Reading a methionine-rich helix: a nanobody against a flavodoxin domain

The residue that gives this site its character is a methionine. It sits on a target helix among other methionines and greasy neighbors, with a lysine and an aspartate close by, so a binder here must satisfy both oil and charge. The target was a flavodoxin domain-containing protein from Bacillota; flavodoxin-like folds typically bind a flavin cofactor.

Target sequence: MEKTVVIYKSKHGSTKKYAEWIGEELCCPVIAEADFSKKDFDNYENVIFGGCVQAGGIMGFDIIKKNMRRLQGKKLVVFAVGLNVMQKETRMQLREINFGKRKLAGITCYYCPGAYSPENIHGIDAGIMKMMVNMLKSKKPIETTDEDRVLLEHVQNGVDMTDRKYIEPIVAEFK

That methionine was M135. M131 and M132 lay just before it on the helix, with K139 and D148 nearby. The binder was a nanobody, a single antibody domain that makes most of its contacts through three loops, CDR1 to CDR3. Its residues are numbered sequentially along the chain.

Starting nanobody sequence: QVQLQESGGGLVQAGGSLRLSCAASGNGPYFRLMGWYRQAPGKEREFVAAIDINGETLYADSVKGRFTISRDNAKNTVYLQMNSLKPEDTAVYYCASIIFGYWGQGTQVTVSS

A model of the two together, with the target as the first chain:
């Protein structure tokens, strides 16, 4: 196997978990984006970048976007981690936002469901979650759908949709 | 399919004002919690403001007092009134359905000094 690296940017742990699972399967280094310099690309022929989705963007993806020249001739795979990434409309929009420029259009991207824990949410994100809870709780019981009840449960108690199976197509790119 | 279409961006002098609009189409609960985000060159998208179906609002500290989010539920439209604009407000502004993580195409706002 040619030299491979997994680079990741994780906010809440799910992206790191997927990156570590991939590194175990491929027996390769797993490096946080903050610890990876652009010169380090010269040591690898296979690059896997994973980022969590925030506000439509793949966090940390700039290390790839700004270094596409250094990646010429290398195999590049990206994975995006998020709560809604398995929805077709979400994947189409993530593709447009993150890979819409011509030089980025050919990048292979896989999608991995993430996790959410309210204990790890701070600042503006916590304010948004509070707005969701208040809005959902203000609905009359007869107006509340099953989807509303599930959403309220997830926002208040968290959800973990991570599953090791989602690394399988990523690993298959290199085996 | 939900579509979000932003409009109202443009070039404005520092201290000036702009009003952004976001028209939403489609059925379902997508319009219950709406917001504006922005992305300056070389930065991640950042939160600007949110409004729920009942009119309750939340603002980023950097825009509080200068920007006002509002909505017209009959038109399925969300607005961002931006006053006292600064060069630091230069960005592409995106309308969002926050619960579903769905985004518009963005509208450019450029504030010259």
């Amino acid at each position: 196997m040619e030299k491979t690296v997994v680079i990741y940017k994780s906010k809440h742990g799910s992206t790191k978990k997927y990156a570590e699972w991939i590194g175990e399967e491929l027996c390769c280094p797993v490096i946080a984006e903050a610890d990876f310099s652009k010169k380090d690309f010269d040591n690898y022929e296979n690059v896997i970048f994973g980022g969590c989705v925030q506000a439509g963007g793949i966090m940390g993806f700039d290390i790839i976007k700004k270094n596409m020249r250094r990646l010429q001739g290398k195999k590049l795979v990206v994975f995006a981690v998020g709560l809604n990434v398995m929805q077709k409309e979400t994947r189409m929009q993530l593709r447009e936002i993150n890979f819409g420029k011509r030089k980025l259009a050919g990048i292979t991207c896989y999608y991995c469901p993430g996790a959410y824990s309210p204990e790890n949410i701070h600042g503006i994100d916590a304010g948004i979650m509070k707005m969701m809870v208040n809005m959902l709780k203000s609905k009359k019981p007869i107006e509340t759908t099953d989807e509303d009840r599930v959403l309220l449960e997830h926002v208040q108690n968290g959800v973990d949709m991570t599953d090791r199976k989602y690394i399988e197509p990523i690993v298959a790119e290199f085996k | 399919q939900v579509q979000l279409q932003e409009s109202g961006g443009g070039l404005v002098q520092a201290g000036g004002s702009l009003r952004l609009s976001c028209a939403a189409s489609g059925n379902g609960p997508y319009f219950r919690l709406m917001g504006w985000y922005r992305q300056a060159p070389g930065k991640e998208r950042e939160f600007v403001a949110a409004i729920d179906i009942n009119g309750e609002t939340l603002y980023a500290d950097s825009v509080k007092g200068r920007f006002t989010i509002s909505r017209d539920n009959a038109k399925n439209t969300v607005y961002l009134q931006m006053n006292s604009l600064k060069p630091e407000d230069t960005a592409v502004y995106y309308c969002a359905s926050i619960i579903f993580g769905y985004w518009g195409q963005g509208t450019q706002v450029t504030v010259s000094s």

Nothing here was measured: the structures were modelled, and each effect came from comparing how a structure prediction model scored the interfaces. Every variant below was built on the reference, meaning the best design so far.

1. The first variant was D52->W + T57->F + Y102->E. In the reference, D52 and T57, both in CDR2, made only slight contact with the target: D52 with M131 and M135, T57 with M131. Y102, in CDR3, packed against the target's E89 and Q93. Against the reference, this variant lost heavily on predicted affinity, and the reference stayed as it was. The model settled on no reliable arrangement, so there are no new contacts to describe. One plausible contributor was E102, which would have put a negative charge near the target's E89, but the three substitutions were not separated.

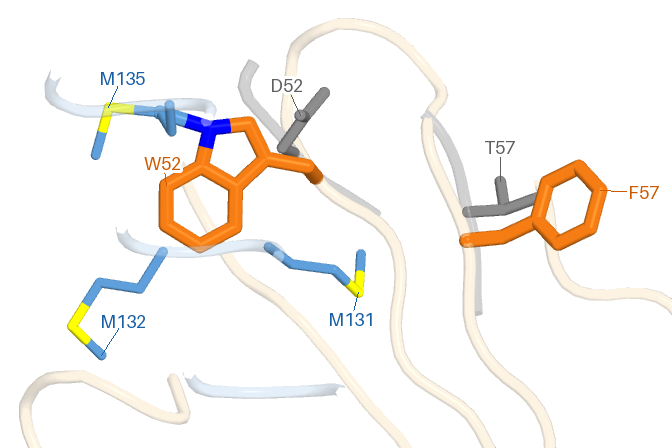
Close-up of D52->W and T57->F near target residues M131, M132 and M135, with the old side chains in gray, the new ones in orange and the target in blue. Here and below, any dashes link polar atoms that lie close in one sampled model; the text counts only contacts that most of the models share.

2. Next came R32->Y + Y59->S. R32, in CDR1, packed on M135 and formed a salt bridge with D148, but its positive charge sat close to that of K139. Y59, in CDR2, only grazed I124. The verdict on the pair was improved binding, as predicted, and it became the new reference. Y32 now packed on M132, M135, L136 and D148 and hydrogen-bonded to K139 and D148, while S59 made no lasting contact. The likely reason is that tyrosine offered an aromatic face to the greasy residues and a hydroxyl to the polar ones, without the like charge beside K139. The contacts point to position 32, though the two were tested together.

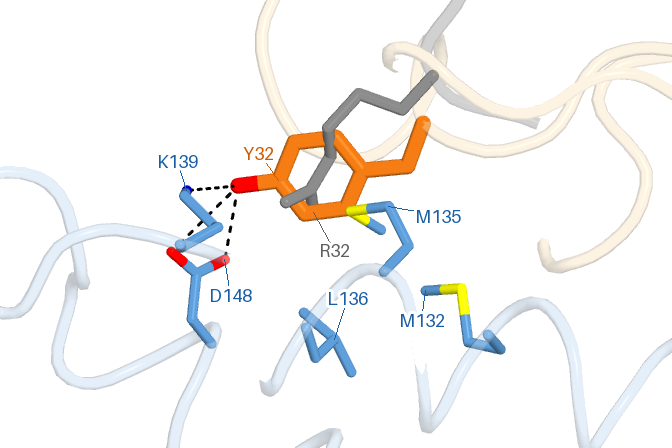
Close-up of R32->Y near target residues M132, M135, L136, K139 and D148.

3. The third variant moved to CDR3 with I99->L + F100->S. I99 packed on M132, and its backbone hydrogen-bonded to N84. F100 made light contact with N84 and T90. The thing to know about this pair is that it was predicted to weaken the interaction with the target, so the reference was kept. L99 packed on M132, M135 and L136 but lost the backbone bond to N84, and S100 held nothing steadily. Y32 also gave up M132, L136 and its hydrogen bond to K139. Serine's small, polar side chain probably made a poor stand-in for phenylalanine, though L99 may have shared the blame.

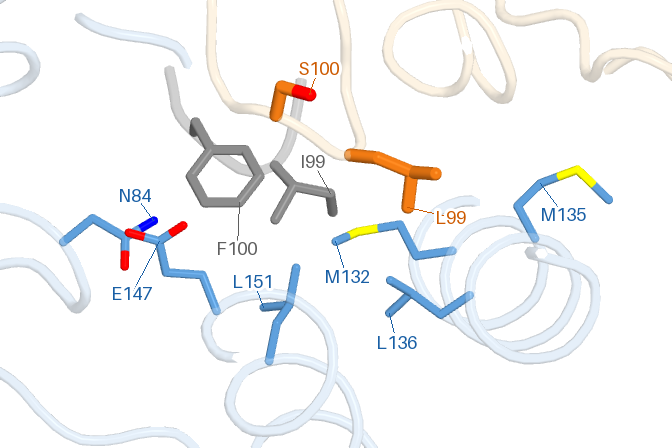
Close-up of I99->L and F100->S near target residues N84, M132, M135, L136, E147 and L151.

4. Then came Y32->F + L33->Y, neighbors in CDR1. Y32 had the packing and hydrogen bonds just described; L33 packed on M131 and M132. Against the reference, this variant lost by a wide margin on predicted affinity and was dropped. Again the model gave no trustworthy pose, so the new contacts are unknown. Phenylalanine keeps tyrosine's ring but lacks its hydroxyl, which may have cost the bonds to K139 and D148. The larger residue at 33 could equally have been at fault.

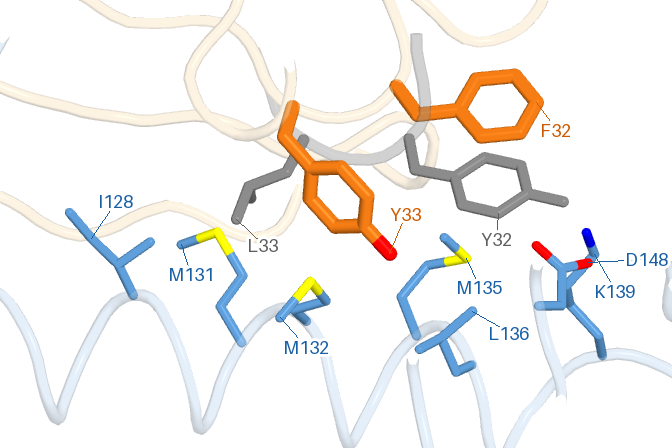
Close-up of Y32->F and L33->Y near target residues I128, M131, M132, M135, L136, K139 and D148.

5. A single substitution followed in CDR2: L58->K. L58 packed on G127, I128 and M131 of the target. The verdict was essentially unchanged binding, by prediction, and the reference stayed. K58 still packed on G127 and M131, and exchanged I128 for I124. Lysine's long hydrocarbon chain probably stood in for much of leucine's greasy surface.

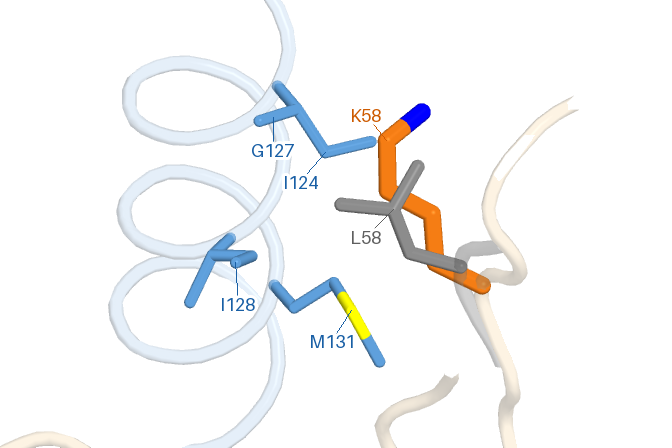
Close-up of L58->K near target residues I124, G127, I128 and M131.

6. The next variant was N54->L, also in CDR2. N54 hydrogen-bonded to S138. The thing to know about this substitution is that it was predicted to leave the interaction with the target about as strong as before, and it was not carried forward. L54 packed on M135 instead. It seems that a greasy contact with methionine roughly paid for the lost hydrogen bond.

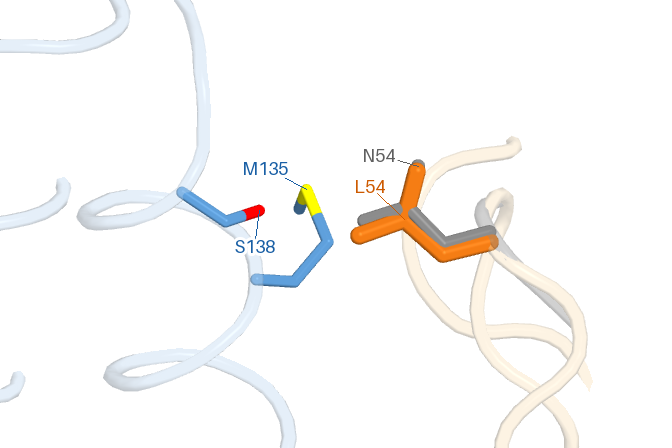
Close-up of N54->L near target residues M135 and S138.

7. Back in CDR1, the substitution was Y30->R. Y30 had no lasting contact with the target. Against the reference, the Y30->R variant won on predicted affinity and became the new reference. Yet R30 made no lasting contact either, so the modelled contacts do not explain the gain.

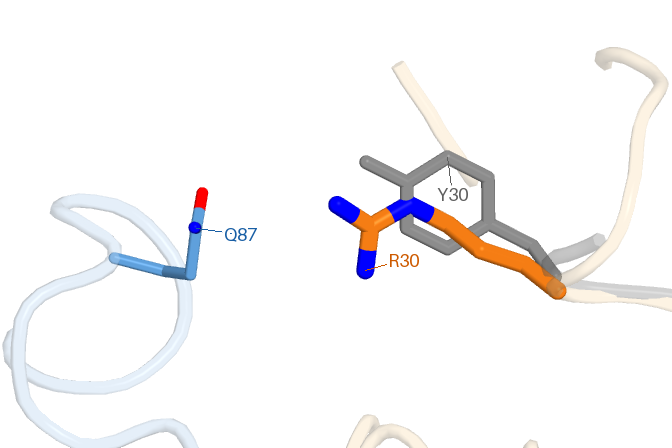
Close-up of Y30->R near target residue Q87.

8. CDR3 came up again with F100->Q + Y102->H. F100 now packed on L151, and its backbone hydrogen-bonded to N84; Y102 packed on E89 and Q93. The verdict on the pair was reduced binding, again a prediction, and the reference held. Q100 only brushed N84, and H102 kept E89 but not Q93. Farther off, Y32 let go of M132 and L136. A polar glutamine was probably a poor match for greasy L151, although the histidine may have contributed.

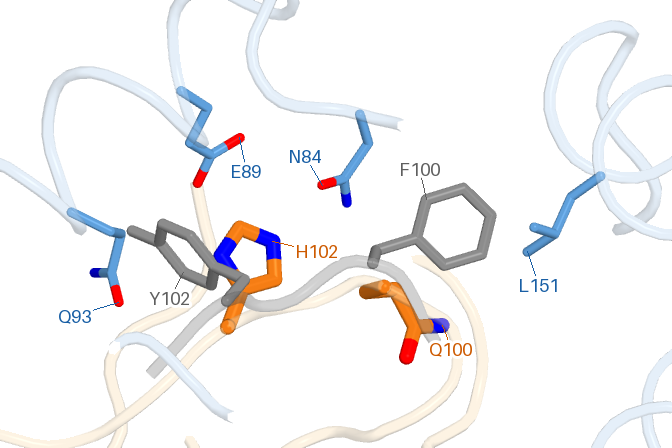
Close-up of F100->Q and Y102->H near target residues N84, E89, Q93 and L151.

9. This variant tested position 32 alone, with Y32->W. Y32 packed on M132, M135, L136 and D148 and hydrogen-bonded to K139 and D148. The thing to know about this substitution is that it was predicted to weaken the interaction with the target severely; the reference stayed. W32 packed only on M135 and K140, and both hydrogen bonds were gone. Nearby, P29 lost E147, L33 lost I128 and D52 lost M135. Tryptophan is aromatic too, but it is bulkier and has no hydroxyl, which likely explains the poor fit.

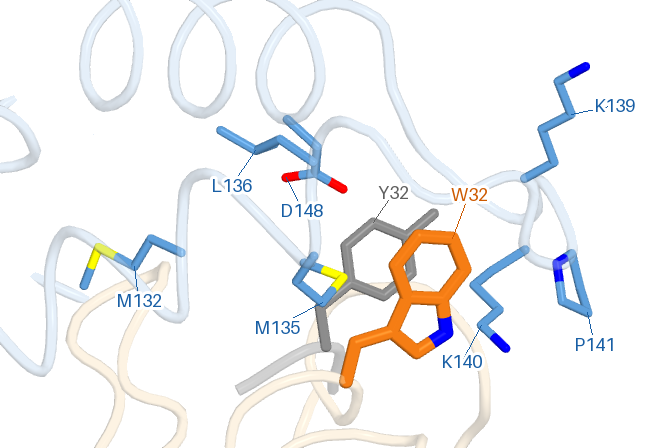
Close-up of Y32->W near target residues M132, M135, L136, K139, K140, P141 and D148.

10. Two mild substitutions came next: P29->S in CDR1 and I53->V in CDR2. P29 packed on E147, and I53 on M135. Against the reference, the P29->S + I53->V variant roughly tied on predicted affinity and was not adopted. S29 made only faint contact with M132, D148 and L151, while V53 still packed on M135. Valine is only slightly smaller than isoleucine and just as greasy, which fits the small effect there.

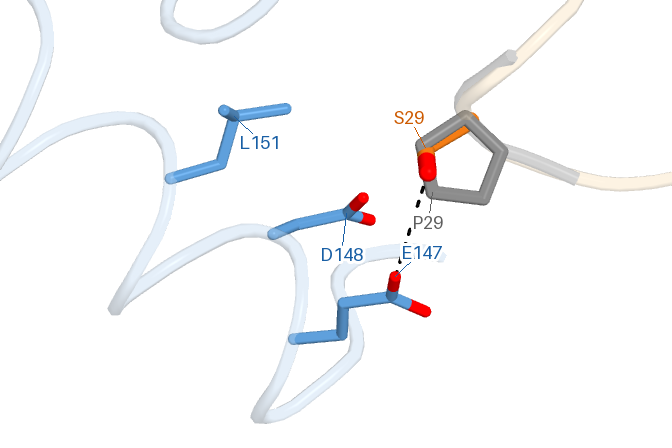
Close-up of P29->S near target residues E147, D148 and L151.

11. The next variant was Y32->M + E56->I + Y102->H. Y32 and Y102 had the contacts already described, and E56, in CDR2, barely met M131. The verdict on the trio was much reduced binding, as computed, and the reference stayed in place. M32 kept only M135, I56 touched M131 as lightly as before, and H102 kept E89 but lost Q93. The backbone bond from F100 to N84 also disappeared. Methionine is greasy but cannot hydrogen-bond through its side chain as tyrosine can, a likely part of the loss, though the three were not separated.

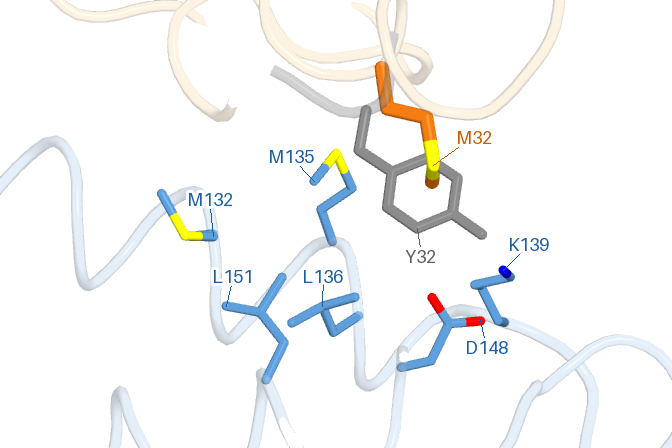
Close-up of Y32->M near target residues M132, M135, L136, K139, D148 and L151.

12. Then T57->V was tried alone in CDR2. T57 made only passing contact with M131. The thing to know about this substitution is that it was predicted to leave the interaction with the target much as it was, and the reference was retained. V57 met M131 just as lightly. The two side chains are similar in size, and little at the interface depended on either.

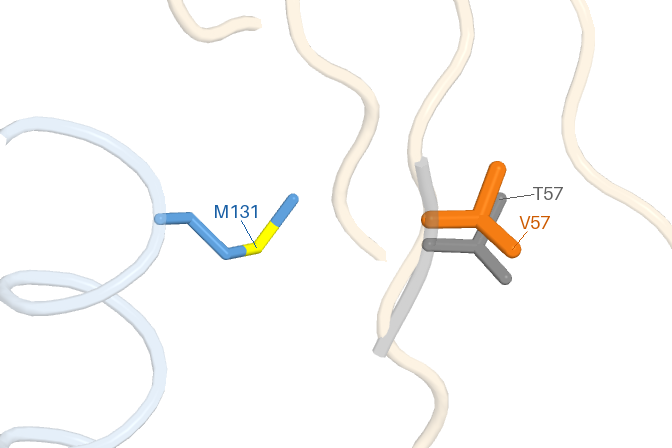
Close-up of T57->V near target residue M131.

13. Another pair joined two loops: I51->L in CDR2 and Y102->W in CDR3. I51 barely reached M131, and Y102 packed on E89 and Q93. Against the reference, the I51->L + Y102->W variant lost on predicted affinity, so nothing was carried forward. L51 touched M131 as faintly as before, and W102 kept both E89 and Q93. The changes lay elsewhere: Y32 gave up M132 and L136 for K139, and P29 lost E147. Tryptophan's extra bulk may have shifted the fit, but the contacts at the two changed positions do not explain the loss.

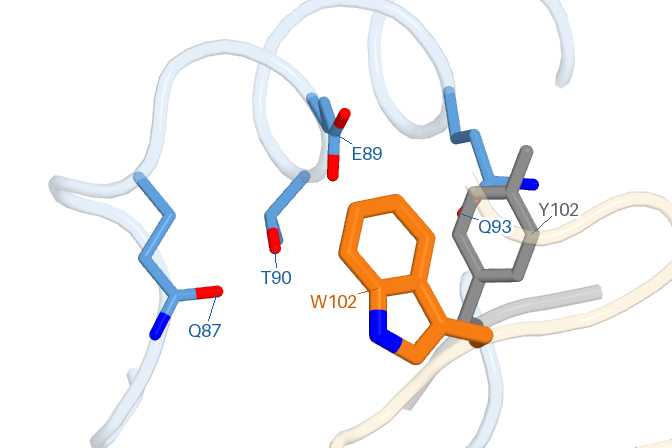
Close-up of Y102->W near target residues Q87, E89, T90 and Q93.

14. Three substitutions came together here: F31->L + I51->Y + D52->A. F31, in CDR1, had no steady contact, I51 barely met M131, and D52 packed on M135. The verdict on the trio was improved binding, again as predicted, and it became the new reference. A52 still packed on M135, and Y51 still only grazed M131. N54 traded its bond with S138 for packing on M135, while E56 now packed on M131 and hydrogen-bonded to N134. Removing a charged side chain from beside a greasy methionine may have helped, but no single substitution can be given the credit.

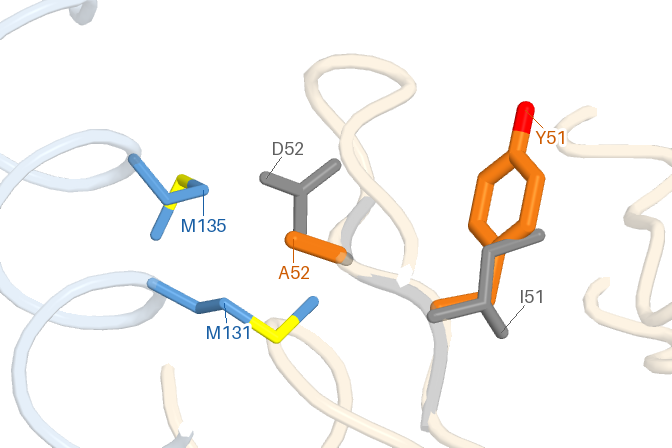
Close-up of I51->Y and D52->A near target residues M131 and M135.

15. Position 99 returned with I99->F. I99 packed on M129 and M132, with its backbone bonded to N84. The thing to know about this substitution is that it was predicted to leave the strength of the interaction about level, and the reference stayed. F99 kept all of those contacts and added L151 and V155. In exchange, F100 lost both its packing on L151 and its backbone bond to N84, and L33 lost M132. The larger ring probably gained greasy contact at its neighbors' expense.

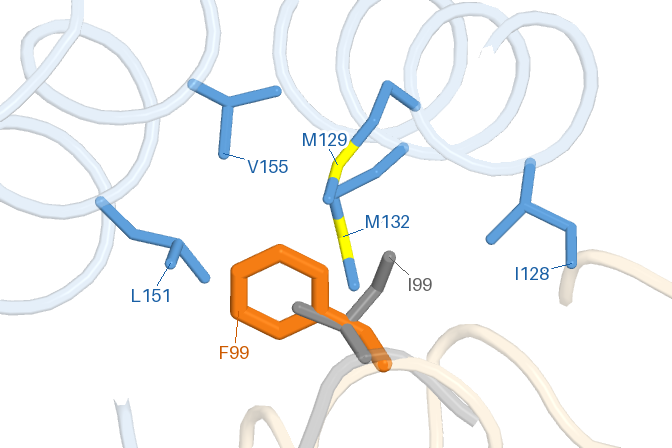
Close-up of I99->F near target residues I128, M129, M132, L151 and V155.

16. The following variant was L33->M + A52->Y. L33 packed on I128, M131 and M132, and A52 on M135. Against the reference, it lost badly on predicted affinity and was set aside. No dependable pose emerged, so the new contacts cannot be read. Tyrosine is far larger than alanine and may not have fitted beside M135, but the change at 33 was made at the same time.

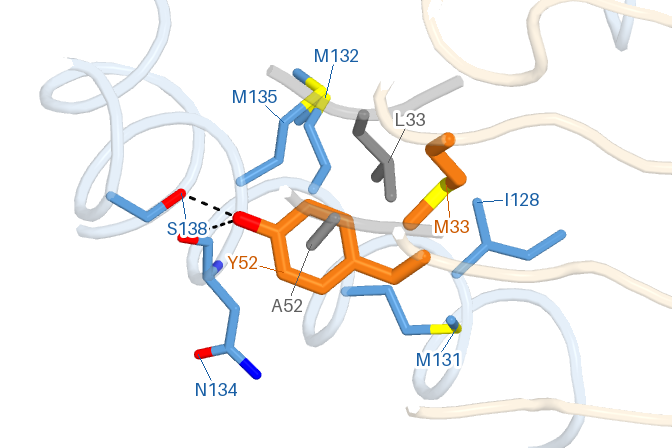
Close-up of L33->M and A52->Y near target residues I128, M131, M132, N134, M135 and S138.

17. Next came Y51->S + I99->V. Y51 barely met M131; I99 packed on M129 and M132 and kept its backbone bond to N84. The verdict on this pair was nearly unchanged binding, by prediction, and the reference was kept. S51 touched M131 as lightly as before, and V99 preserved every contact listed for I99. Valine's similar shape and greasiness probably explain why so little moved.

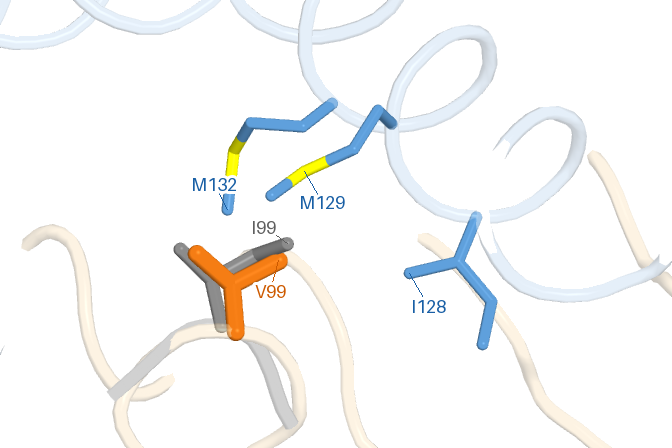
Close-up of I99->V near target residues I128, M129 and M132.

18. The next variant paired two CDR1 substitutions, R30->F + Y32->W. R30 had only a faint contact with Q87, while Y32 packed on M132, M135, L136, K139 and D148 and hydrogen-bonded to K139 and D148. The thing to know about this pair is that it was predicted to weaken the interaction with the target greatly, and the reference stood. F30 held nothing steadily. W32 packed on M135 and L136 but had neither hydrogen bond, and L33 lost I128 and M132. The likely reason is again the missing hydroxyl, since W32 had also done badly by itself, though F30 may have added to the loss.

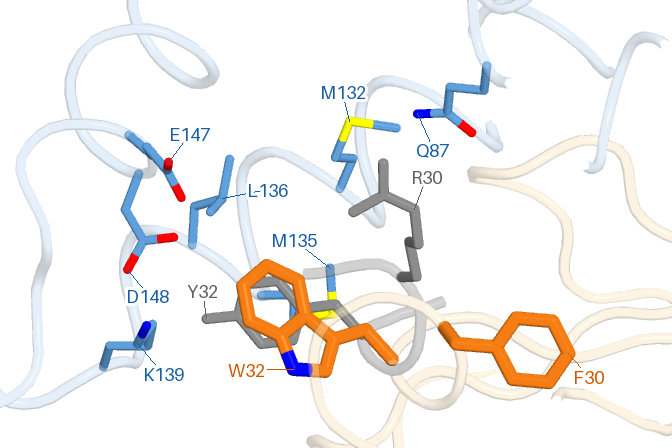
Close-up of R30->F and Y32->W near target residues Q87, M132, M135, L136, K139, E147 and D148.

That was the last variant. The best design overall was the one from paragraph 14, which also carried the substitutions from paragraphs 2 and 7. It was predicted to bind far better than the starting nanobody.

Final nanobody sequence: QVQLQESGGGLVQAGGSLRLSCAASGNGPRLYLMGWYRQAPGKEREFVAAYAINGETLSADSVKGRFTISRDNAKNTVYLQMNSLKPEDTAVYYCASIIFGYWGQGTQVTVSS

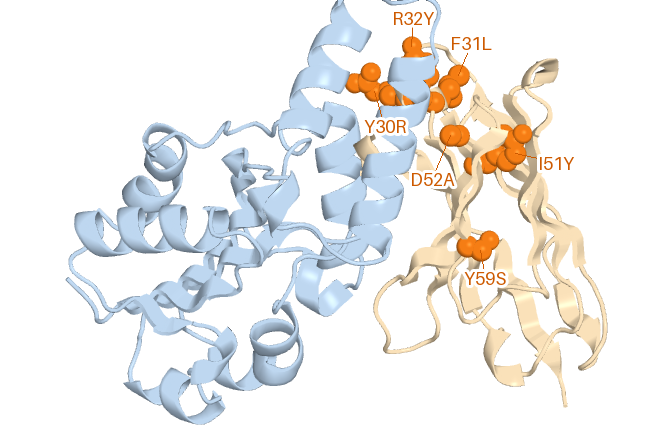
The whole final complex, with the target in pale blue, the binder in pale orange and the side chains that differ from the start shown as orange spheres.

What did this target want from a binder? The predictions favored a tyrosine at position 32 above all. It packed along M132, M135 and L136 while bonding to K139 and D148. Phenylalanine, tryptophan and methionine all came with large predicted losses, and tryptophan did so even alone. What they shared was the lack of a hydroxyl, so a greasy or aromatic side chain was not enough there.

Around that tyrosine, the methionine helix favored greasy side chains of modest size. Leucine at 33 packed on I128, M131 and M132, and both variants that replaced it fared much worse, though always with a second change. At 52, alanine was part of an improvement, while variants with tryptophan or tyrosine lost heavily; bulk there is best avoided, with the caution that no test isolated it. Position 99 accepted isoleucine, phenylalanine and probably valine, all of which kept the backbone bond to N84. Leucine lost that bond in a weaker pair.

At 100, the predictions favored phenylalanine, which could reach L151, over polar serine or glutamine. At 102 they favored tyrosine against E89 and Q93; every variant that changed it lost, but never with that change alone. Positions 54, 57 and 58 were forgiving, and offer room for adjustment more than gains in affinity. Arginine at 30 helped for reasons the contacts did not show, so it is worth keeping but not worth turning into a rule.